Designing a minibinder against a Streptomyces DUF5666 protein

The surface this binder covers is a stretch of beta strands with a short helix and loops beside it, where exposed hydrophobic side chains lie among charged ones. It belongs to a DUF5666 domain-containing protein from Streptomyces, and the sequence shown may be just one domain. Every structure and binding effect here comes from calculation, and none from the bench.

Target sequence: MSFFSRNTVRSIAVGGALLAAMGATAAYAGGSTSTELDNGRLYFEAHNGRDIGQSSSKFFTGIKYTKTGGGAVTAQLQLHTENIVLKGKVRTVKKGQSIKAGWSSPVSDAPDCKAVGVMRANGEWYETPWGHHLC

Starting binder, 94 residues: QRREREQQLALNFANKDEELAREVAALFVRALREAGYSEEDIEAFRRARSSEELREALRAFHEKHGEDAAQDLLVSAFFENPKIMIQFMSAVQQ

Predicted complex (target, then binder):
């Protein structure tokens, strides 16, 4: 079992990190998802505007990484959709800090009505579970 | 008559907008305190009484603290209450 995520240089046990990721909150109704990593947690929140009586032509997303362990990393949060990838700024995050990104997007970015939060760090790629029903 | 109905509709809208503004301001205030911002920064949001006043407070915050800070604030509030924040963003028509 790994006590460390892929964004640590230790990489003691990938299988343990996978089990921790499975312990992450699976997709909520309404598009909340998260993935537990060895050194933090990656969160994704996604909603179509119709869910609150607003325009259905747009959906709204947020990505957050909260770092609870390990050394500082340089990371970039990204929104991935069928038609487009939106990239946040590259930011350094230390233990005890969070980095965040968010977008308002037309549904035409995601014809399959799905999106996912991604973090790129240390040459690695971390995903949340996908958000659904975004159209 | 028609004038009275229009006045009642305008009052109802203003009351709903002030209620929305109060809820959104609370989200911003919590996020700002958690992030360690000054009471002066926090008060700018607390005194807002409409979605438009909150939009102006956000603009001023963005000018003072930069785009990253403003986005962090908005995303923090969004994670805490996505539905209220979508409603707010729709009201201000960004």
């Amino acid at each position: 079992m790994s006590f460390f995520s892929r964004n640590t240089v230790r990489s003691i046990a990938v299988g343990g990190a996978l089990l921790a990721a499975m312990g992450a909150t699976a997709a909520y109704a309404g598009g909340s998802t998260s993935t537990e990593l060895d050194n933090g947690r990656l969160y994704f929140e996604a909603h179509n505007g119709r869910d609150i009586g607003q325009s259905s032509s747009k959906f709204f997303t947020g990505i957050k990484y909260t770092k609870t362990g390990g050394g500082a990393v340089t990371a970039q949060l990204q929104l991935h959709t069928e038609n487009i990838v939106l990239k946040g700024k590259v930011r350094t995050v230390k233990k005890g800090q969070s980095i965040k990104a968010g977008w308002s997007s037309p549904v035409s970015d995601a014809p399959d009505c799905k999106a996912v939060g991604v973090m790129r760090a240390n040459g690695e790629w971390y995903e949340t579970p996908w958000g659904h029903h975004l159209c | 008559q028609r004038r009275e109905r229009e006045q009642q509709l305008a009052l109802n809208f203003a009351n709903k907008d002030e209620e929305l503004a109060r809820e959104v301001a609370a989200l911003f205030v919590r996020a700002l305190r958690e992030a360690g911002y000054s009471e002066e920064d926090i008060e700018a949001f607390r005194r807002a009484r409409s979605s438009e006043e909150l939009r102006e407070a956000l603009r001023a915050f963005h000018e003072k603290h930069g785009e990253d800070a403003a986005q962090d604030l908005l995303v923090s509030a969004f994670f805490e209450n996505p539905k209220i924040m979508i409603q707010f963003m729709s009201a201000v028509q960004q």

The binder meets the target with its fourth and fifth helices. On the fourth, Asp68 and Asp72 form salt bridges with target Lys89 and Arg91, while Val75, Ser76, Phe78 and Phe79 lie against the strands. On the fifth, Pro82, Lys83 and Ile86 cover the area around target His47 and Ile52. Each trial makes one or more swaps in the current lead, the best binder so far, and is compared with it.

1. Problem: What does M89L do on the binder's fifth helix? Solution: Computed binding goes up. Methionine only grazes target Phe60, whereas leucine rests against both Phe60 and Phe4. The binder also shifts, bringing its Leu74 onto target Phe3. A branched, less flexible side chain probably fits these aromatic rings better. The swap enters the current lead.

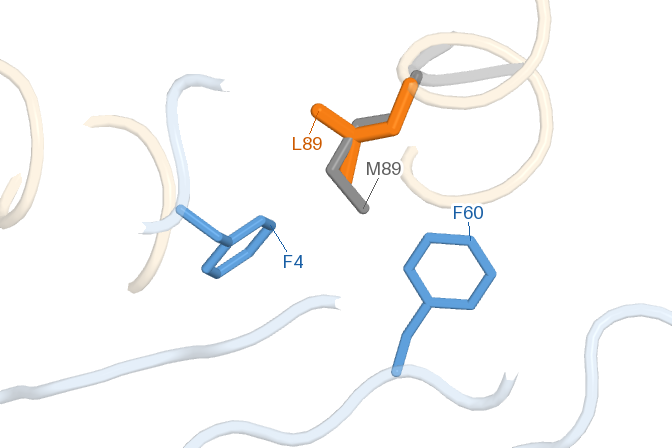
M89L beside target Phe4 and Phe60, with the old side chain gray, the new one orange and target residues blue. The close-ups each come from a single predicted structure, whose polar contacts are dashed; a bond that most other predictions lack is treated as absent in the text.

2. Problem: How does V75R, on the fourth helix, fare? Solution: The calculation strongly disfavors it. Binder Val75 sits against target Lys100 and Ala101, and with arginine there the binder has no reliable placement. A long, positive side chain may be both crowded and repelled so near a lysine. The lead keeps valine.

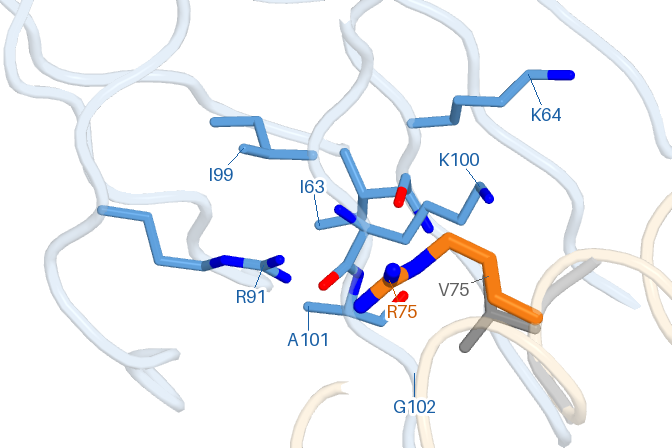
V75R laid onto the earlier pose, near target Arg91, Lys100 and Ala101.

3. Problem: What follows when F78W is paired with P82N? Solution: Computed binding drops sharply, and the pair is discarded. In the lead, binder Phe78 lies across target Glu45, Phe60, Thr61 and Gly62, and Pro82 touches Glu45 and His47. The variant gives no trustworthy complex. A larger ring could overfill the site, or losing proline could reshape the fifth helix, but this trial cannot separate the two.

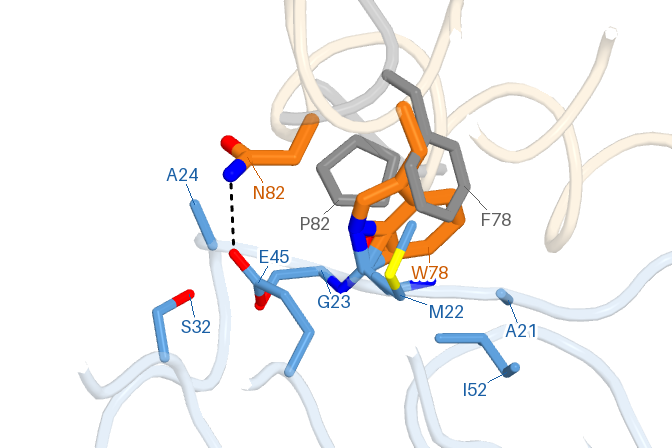
F78W and P82N, with target residues including Ser32, Glu45 and Ile52.

4. Problem: How do K83E and Q93M act together on the fifth helix? Solution: They are heavily disfavored by the calculation. Binder Lys83 leans on target Ile52, and Gln93 hydrogen-bonds to target Lys58. Glutamate offers less hydrocarbon for packing, and methionine is a poor hydrogen-bond partner. Either might explain why the binder's position becomes uncertain, and neither is kept.

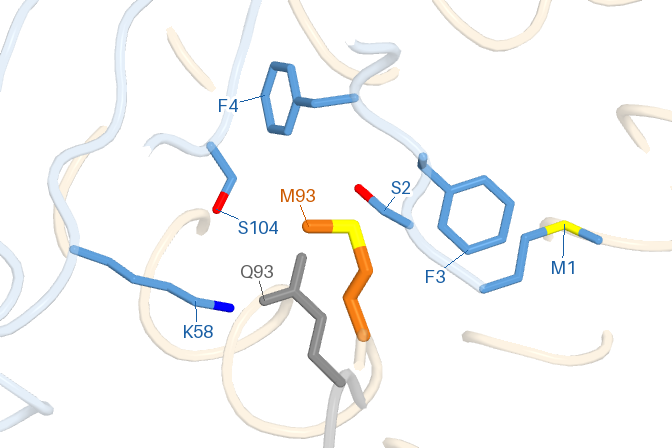
Q93M laid onto the earlier pose, near target Phe4, Lys58 and Ser104.

5. Problem: What is the effect of V75M with S76G on the fourth helix? Solution: Computed binding goes down, so the lead stands. Methionine keeps valine's contacts with target Lys100 and Ala101 and also reaches Phe4 and Gly102, but glycine gives up serine's hydrogen bond to Lys100. The binder moves: its Asp68 and Leu89 pick up target Arg91 and Phe3, while its Phe78 and Ile86 leave target Phe60 and His47. Those central losses, or glycine's tendency to loosen a helix, may outweigh the gains.

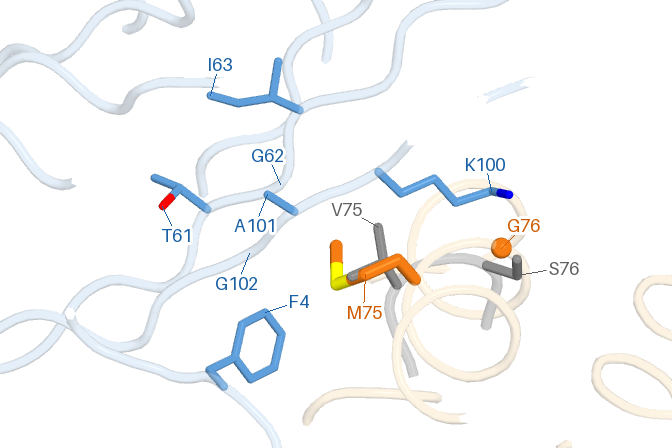
V75M and S76G near target Phe4, Lys100, Ala101 and Gly102.

6. Problem: What happens if S76F adds a ring while F78M removes one? Solution: Computed binding falls a long way, with no dependable arrangement of the two proteins. Binder position 76 can no longer offer a hydroxyl to target Lys100, and position 78 loses the flat face that covers target Phe60 and Gly62. Either loss could matter, and both swaps are dropped.

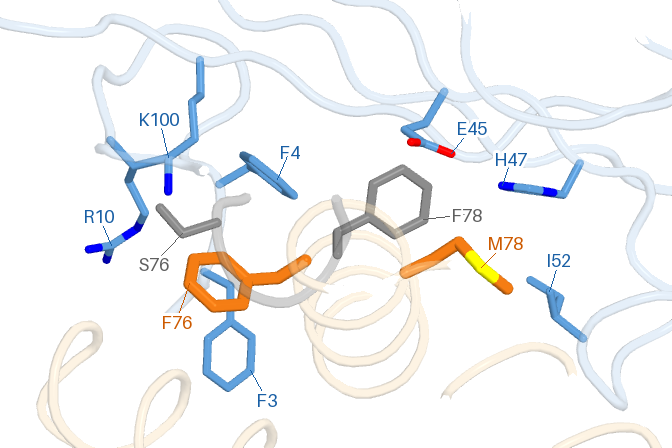
F78M and S76F, with target residues including Glu45, His47 and Lys100.

7. Problem: Binder Lys83 touches the hydrophobic target Ile52, so what does K83F do? Solution: The calculation disfavors it by a wide margin. The model no longer settles on a binding position, leaving no new contacts to explain why. Perhaps a rigid ring cannot fit where the flexible lysine chain does. Lysine stays in the lead.

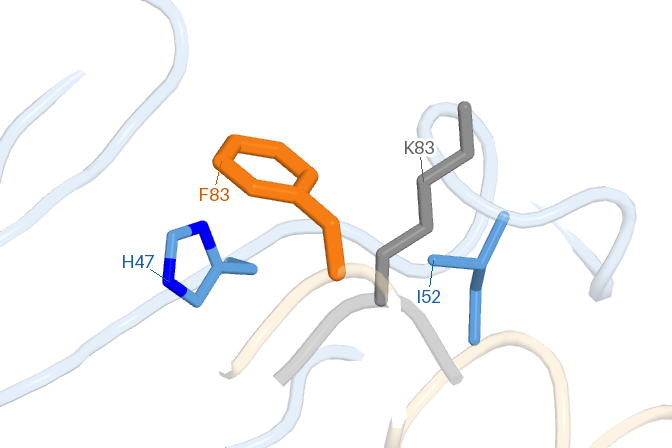
K83F beside target His47 and Ile52.

8. Problem: How does the binder respond to Q71L with I86T? Solution: Computed binding goes down steeply, and the docking becomes unreliable. Binder Gln71 only brushes target Ser5 and Gly102, but Ile86 nestles among target His47, Ile52, Gln54 and Phe60. A polar hydroxyl in that partly hydrophobic site is a plausible cause, though Q71L may contribute. Neither carries forward.

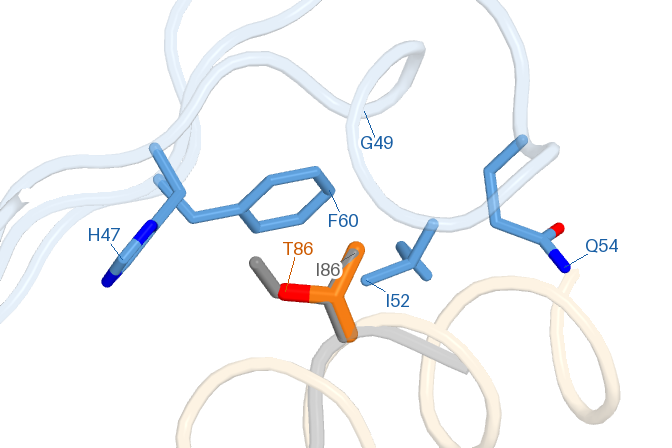
I86T laid onto the earlier pose, among target His47, Ile52, Gln54 and Phe60.

9. Problem: What about I86V with Q93E, both on the fifth helix? Solution: This pair is favored by the calculation and joins the lead. Valine retains target Ile52, Gln54 and Phe60, trading His47 for Phe4. Glutamate loses glutamine's hydrogen bond to target Lys58 and finds no lasting partner. As the binder shifts, its Asp68 gains a salt bridge to target Arg91 and its Asp72 meets target Lys100. The smaller valine may let the helices settle differently, but neither swap is tested alone.

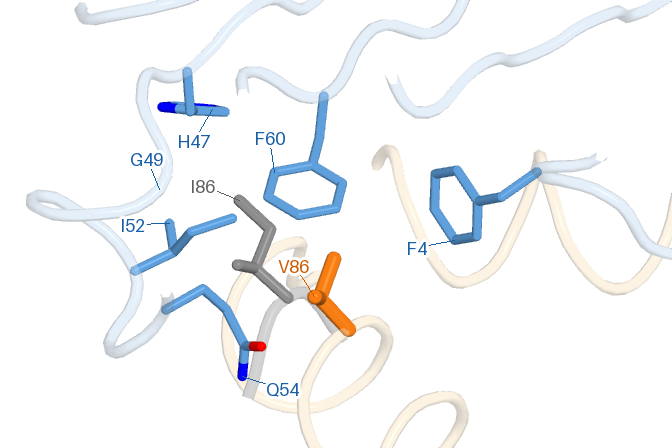
I86V among target Phe4, His47, Ile52, Gln54 and Phe60.

10. Problem: What comes of L74F with F79M on the fourth helix? Solution: Computed binding is much lower, and the pair is set aside. Phe74 adds target Phe4 to leucine's contact with Phe3, and binder Leu58 also reaches Phe3. Met79 touches the same target residues as Phe79: Tyr43 to Glu45 and Gly62 to Lys64. However, binder Phe78 loses target Glu45 and Gly62, and binder Asp68 stops packing against target Lys89. Extra contact with the target's N-terminal rings apparently cannot offset a poorer fit on the strands.

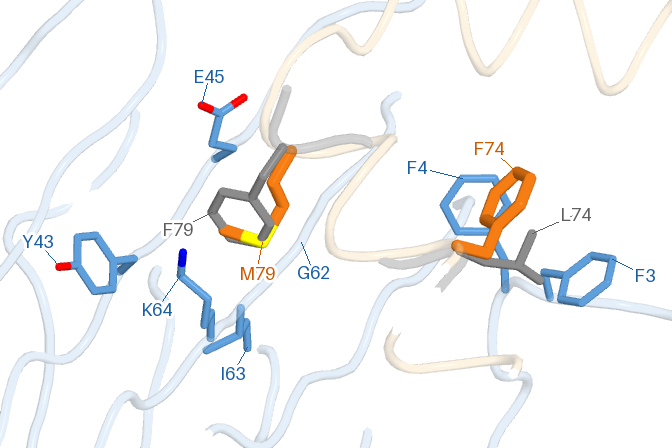
F79M and L74F, with target Phe3, Phe4, Tyr43, Glu45 and Lys64.

11. Problem: How do two tyrosines, from E67Y and F79Y, affect the design? Solution: The calculation strongly disfavors them and yields no credible pose. Binder Glu67 has no persistent target contact, whereas Phe79 lies across the strands carrying target Tyr43 and Ile63. An added hydroxyl might lack room or a partner there, although E67Y cannot be excluded. The lead is unchanged.

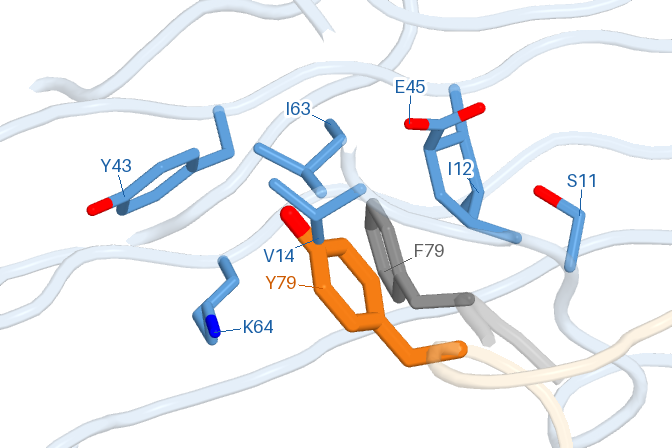
F79Y, with target residues including Tyr43, Glu45, Ile63 and Lys64.

12. Problem: What results from combining L74M and K83L? Solution: Computed binding goes up, and both swaps are kept. Met74 lets go of target Phe3, while Leu83 adds target His47 to lysine's contact with Ile52. The binder repositions, so its Gln87 meets target Ile52, Leu89 meets target Phe60, and Glu93 hydrogen-bonds to target Ser104. The Asp68 and Asp72 contacts gained in trial 9 disappear. Leucine may supply hydrophobic cover without phenylalanine's rigid bulk, though the credit belongs to the pair.

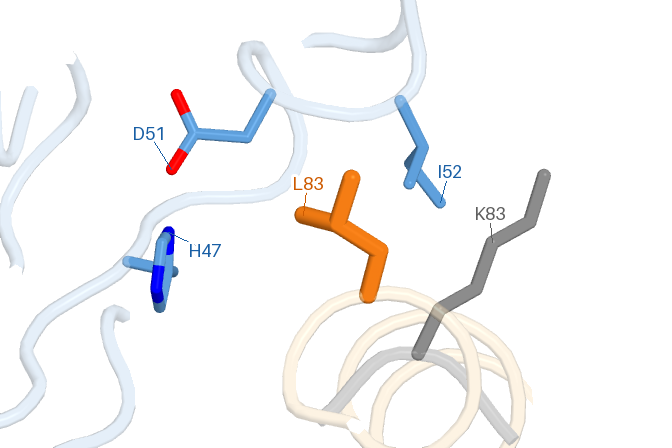
K83L beside target His47, Asp51 and Ile52.

13. Problem: What do D68H, F78Y, F79R and P82I do together? Solution: Computed binding plunges, and no convincing complex emerges. The swaps remove the acid that pairs with target Lys89, add a hydroxyl near target Phe60, put a positive charge near target Lys64, and replace the proline touching target Glu45 and His47. Any of these could be responsible, and none is retained.

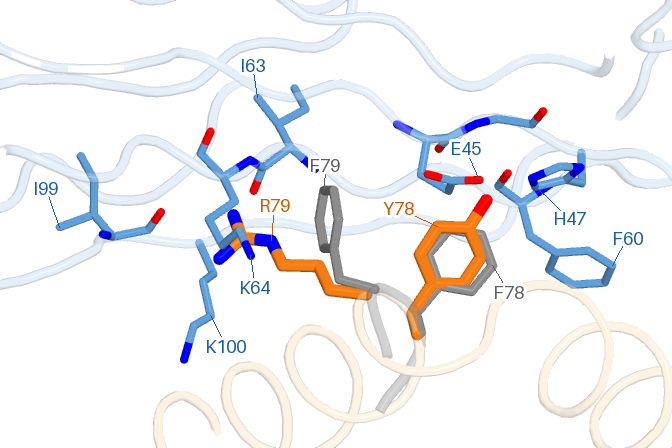
F78Y and F79R laid onto the earlier pose, near target Glu45, Phe60 and Lys64.

14. Problem: How does the set V75L, F79P, L83R and E93D fare? Solution: It is strongly disfavored by the calculation and dropped, with the binder's placement unresolved. Leucine adds bulk by target Ala101, arginine brings charge to target Ile52, and aspartate shortens the reach toward target Ser104. Proline removes the ring lying on the strands and may distort the fourth helix, making it a suspect but not a proven cause.

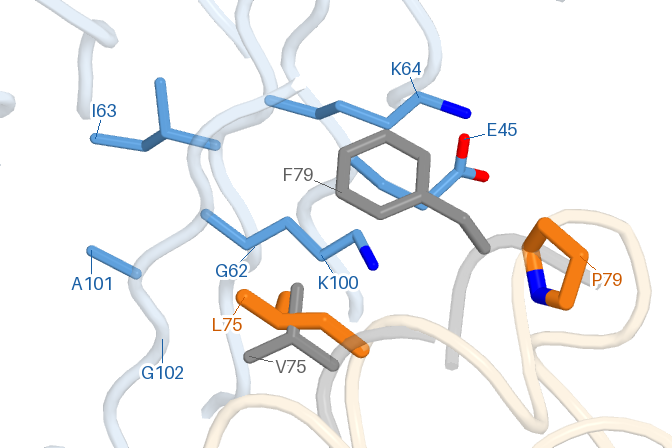
F79P and V75L laid onto the earlier pose, near target Gly62, Lys64, Lys100 and Ala101.

15. Problem: What happens with Q71Y and E93T, at opposite ends of the interface? Solution: Computed binding goes down greatly, and the pose is no longer dependable. In the lead, binder Gln71 hydrogen-bonds to the backbone of target Gly102, and Glu93 to target Ser104. Both replacements carry hydroxyls, but tyrosine may be too bulky and threonine too short to reproduce those bonds. The lead keeps its residues.

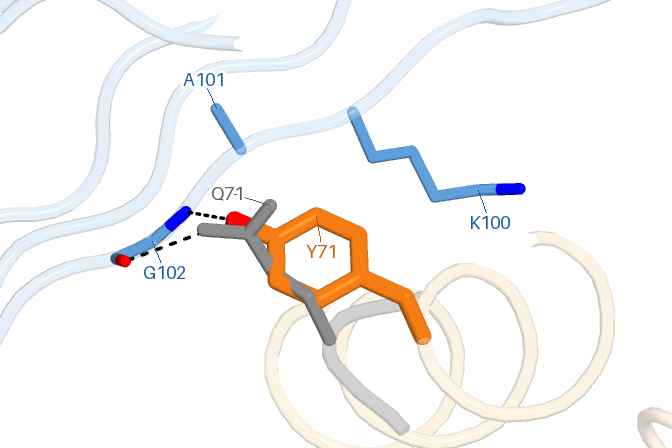
Q71Y beside target Lys100, Ala101 and Gly102.

16. Problem: What is the result of L83Y with V86T, near the target's short helix? Solution: The calculation heavily disfavors the pair, which is left behind. Tyr83 keeps target Ile52 but exchanges His47 for Gly53. Thr86 also leaves His47, while hydrogen-bonding to the backbone of target Ile52 and, through its own backbone, to target Gln54. The binder slides, gaining polar links to target Arg91 and Lys100 but losing the Gln87, Leu89 and Glu93 contacts from trial 12. The new bonds seem unable to repay the lost packing.

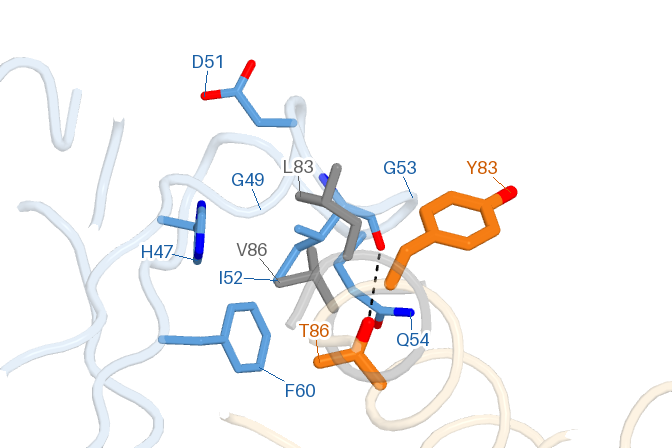
V86T and L83Y around target His47, Ile52, Gly53, Gln54 and Phe60.

17. Problem: What if R5Y, Q8E and L20A on the first helix accompany P82R? Solution: Computed binding falls drastically, leaving no believable pose, and the lead holds. Of the replaced binder residues, only Pro82 steadily touches the target, at Glu45 and His47. Arginine could in principle pair with Glu45, but may not fit in proline's compact space. The first-helix swaps could also disturb the binder's own fold.

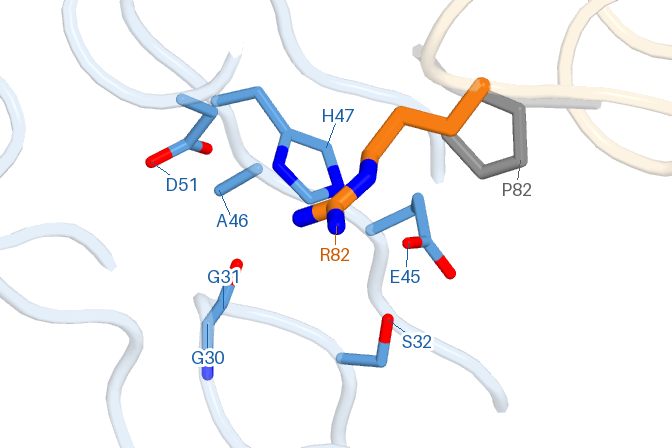
P82R laid onto the earlier pose, near target Glu45, His47 and Asp51.

18. Problem: What does F78W do by itself? Solution: Computed binding goes down sharply. Phenylalanine covers target Glu45, Phe60, Thr61 and Gly62, whereas tryptophan leaves the binder without a well-defined position. This swap alone is enough to cause the loss in the present lead, which suggests a site too tight for the larger ring. Phe78 remains.

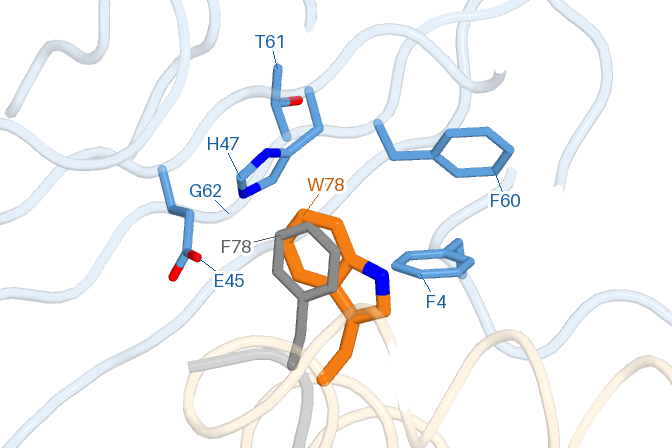
F78W among target Glu45, Phe60, Thr61 and Gly62.

19. Problem: How do K64R, M74L, S90I and Q94R act together? Solution: They are favored by the calculation and become part of the lead. Binder positions 64, 74 and 94 make no consistent target contact before or after. At position 90, isoleucine packs against target Phe60, which serine only skims. Added hydrophobic cover is the visible explanation, though the other swaps may help indirectly.

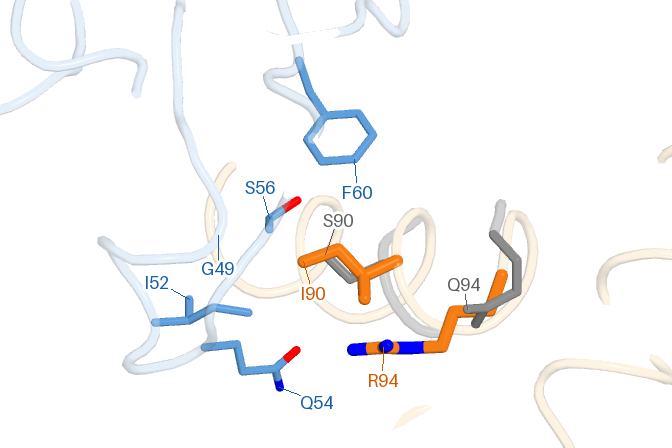
S90I and Q94R, with target Ile52, Gln54, Ser56 and Phe60.

The design from trial 19 is the best overall, with computed binding far above the start and a confidently modelled interface. It carries K64R, K83L, I86V, M89L, S90I, Q93E and Q94R, with position 74 back at leucine.

Final binder: QRREREQQLALNFANKDEELAREVAALFVRALREAGYSEEDIEAFRRARSSEELREALRAFHERHGEDAAQDLLVSAFFENPLIMVQFLIAVER

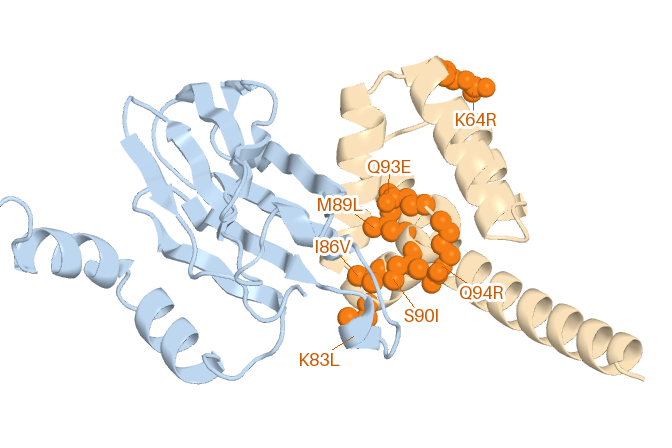
The whole final complex, with the target pale blue, the binder pale orange and side chains that differ from the start as orange spheres.

Against this target, the predictions favor phenylalanines at binder positions 78 and 79 lying on the strands around target Gly62, flanked by compact Val75 and Pro82. Every variant altering these positions lowers computed binding, although only V75R and F78W are tested alone. On the fifth helix, they favor aliphatic side chains: Leu83 and Val86 against target His47 and Ile52, with Val86, Leu89 and Ile90 around target Phe60.

Polar residues line the edges of the favored design. Binder Asp68, Asp72 and Glu93 form salt bridges with target Lys89, Arg91 and Lys58, respectively, while Glu93 also bonds to target Ser104 and Gln71 to the backbone of target Gly102. The predictions argue against arginine at 75, tryptophan at 78 and aromatic rings at 83, and, on evidence from paired swaps only, threonine at 86. They favor side chains sized to fit this patch over added bulk or extra hydrogen bonds gained at the expense of packing.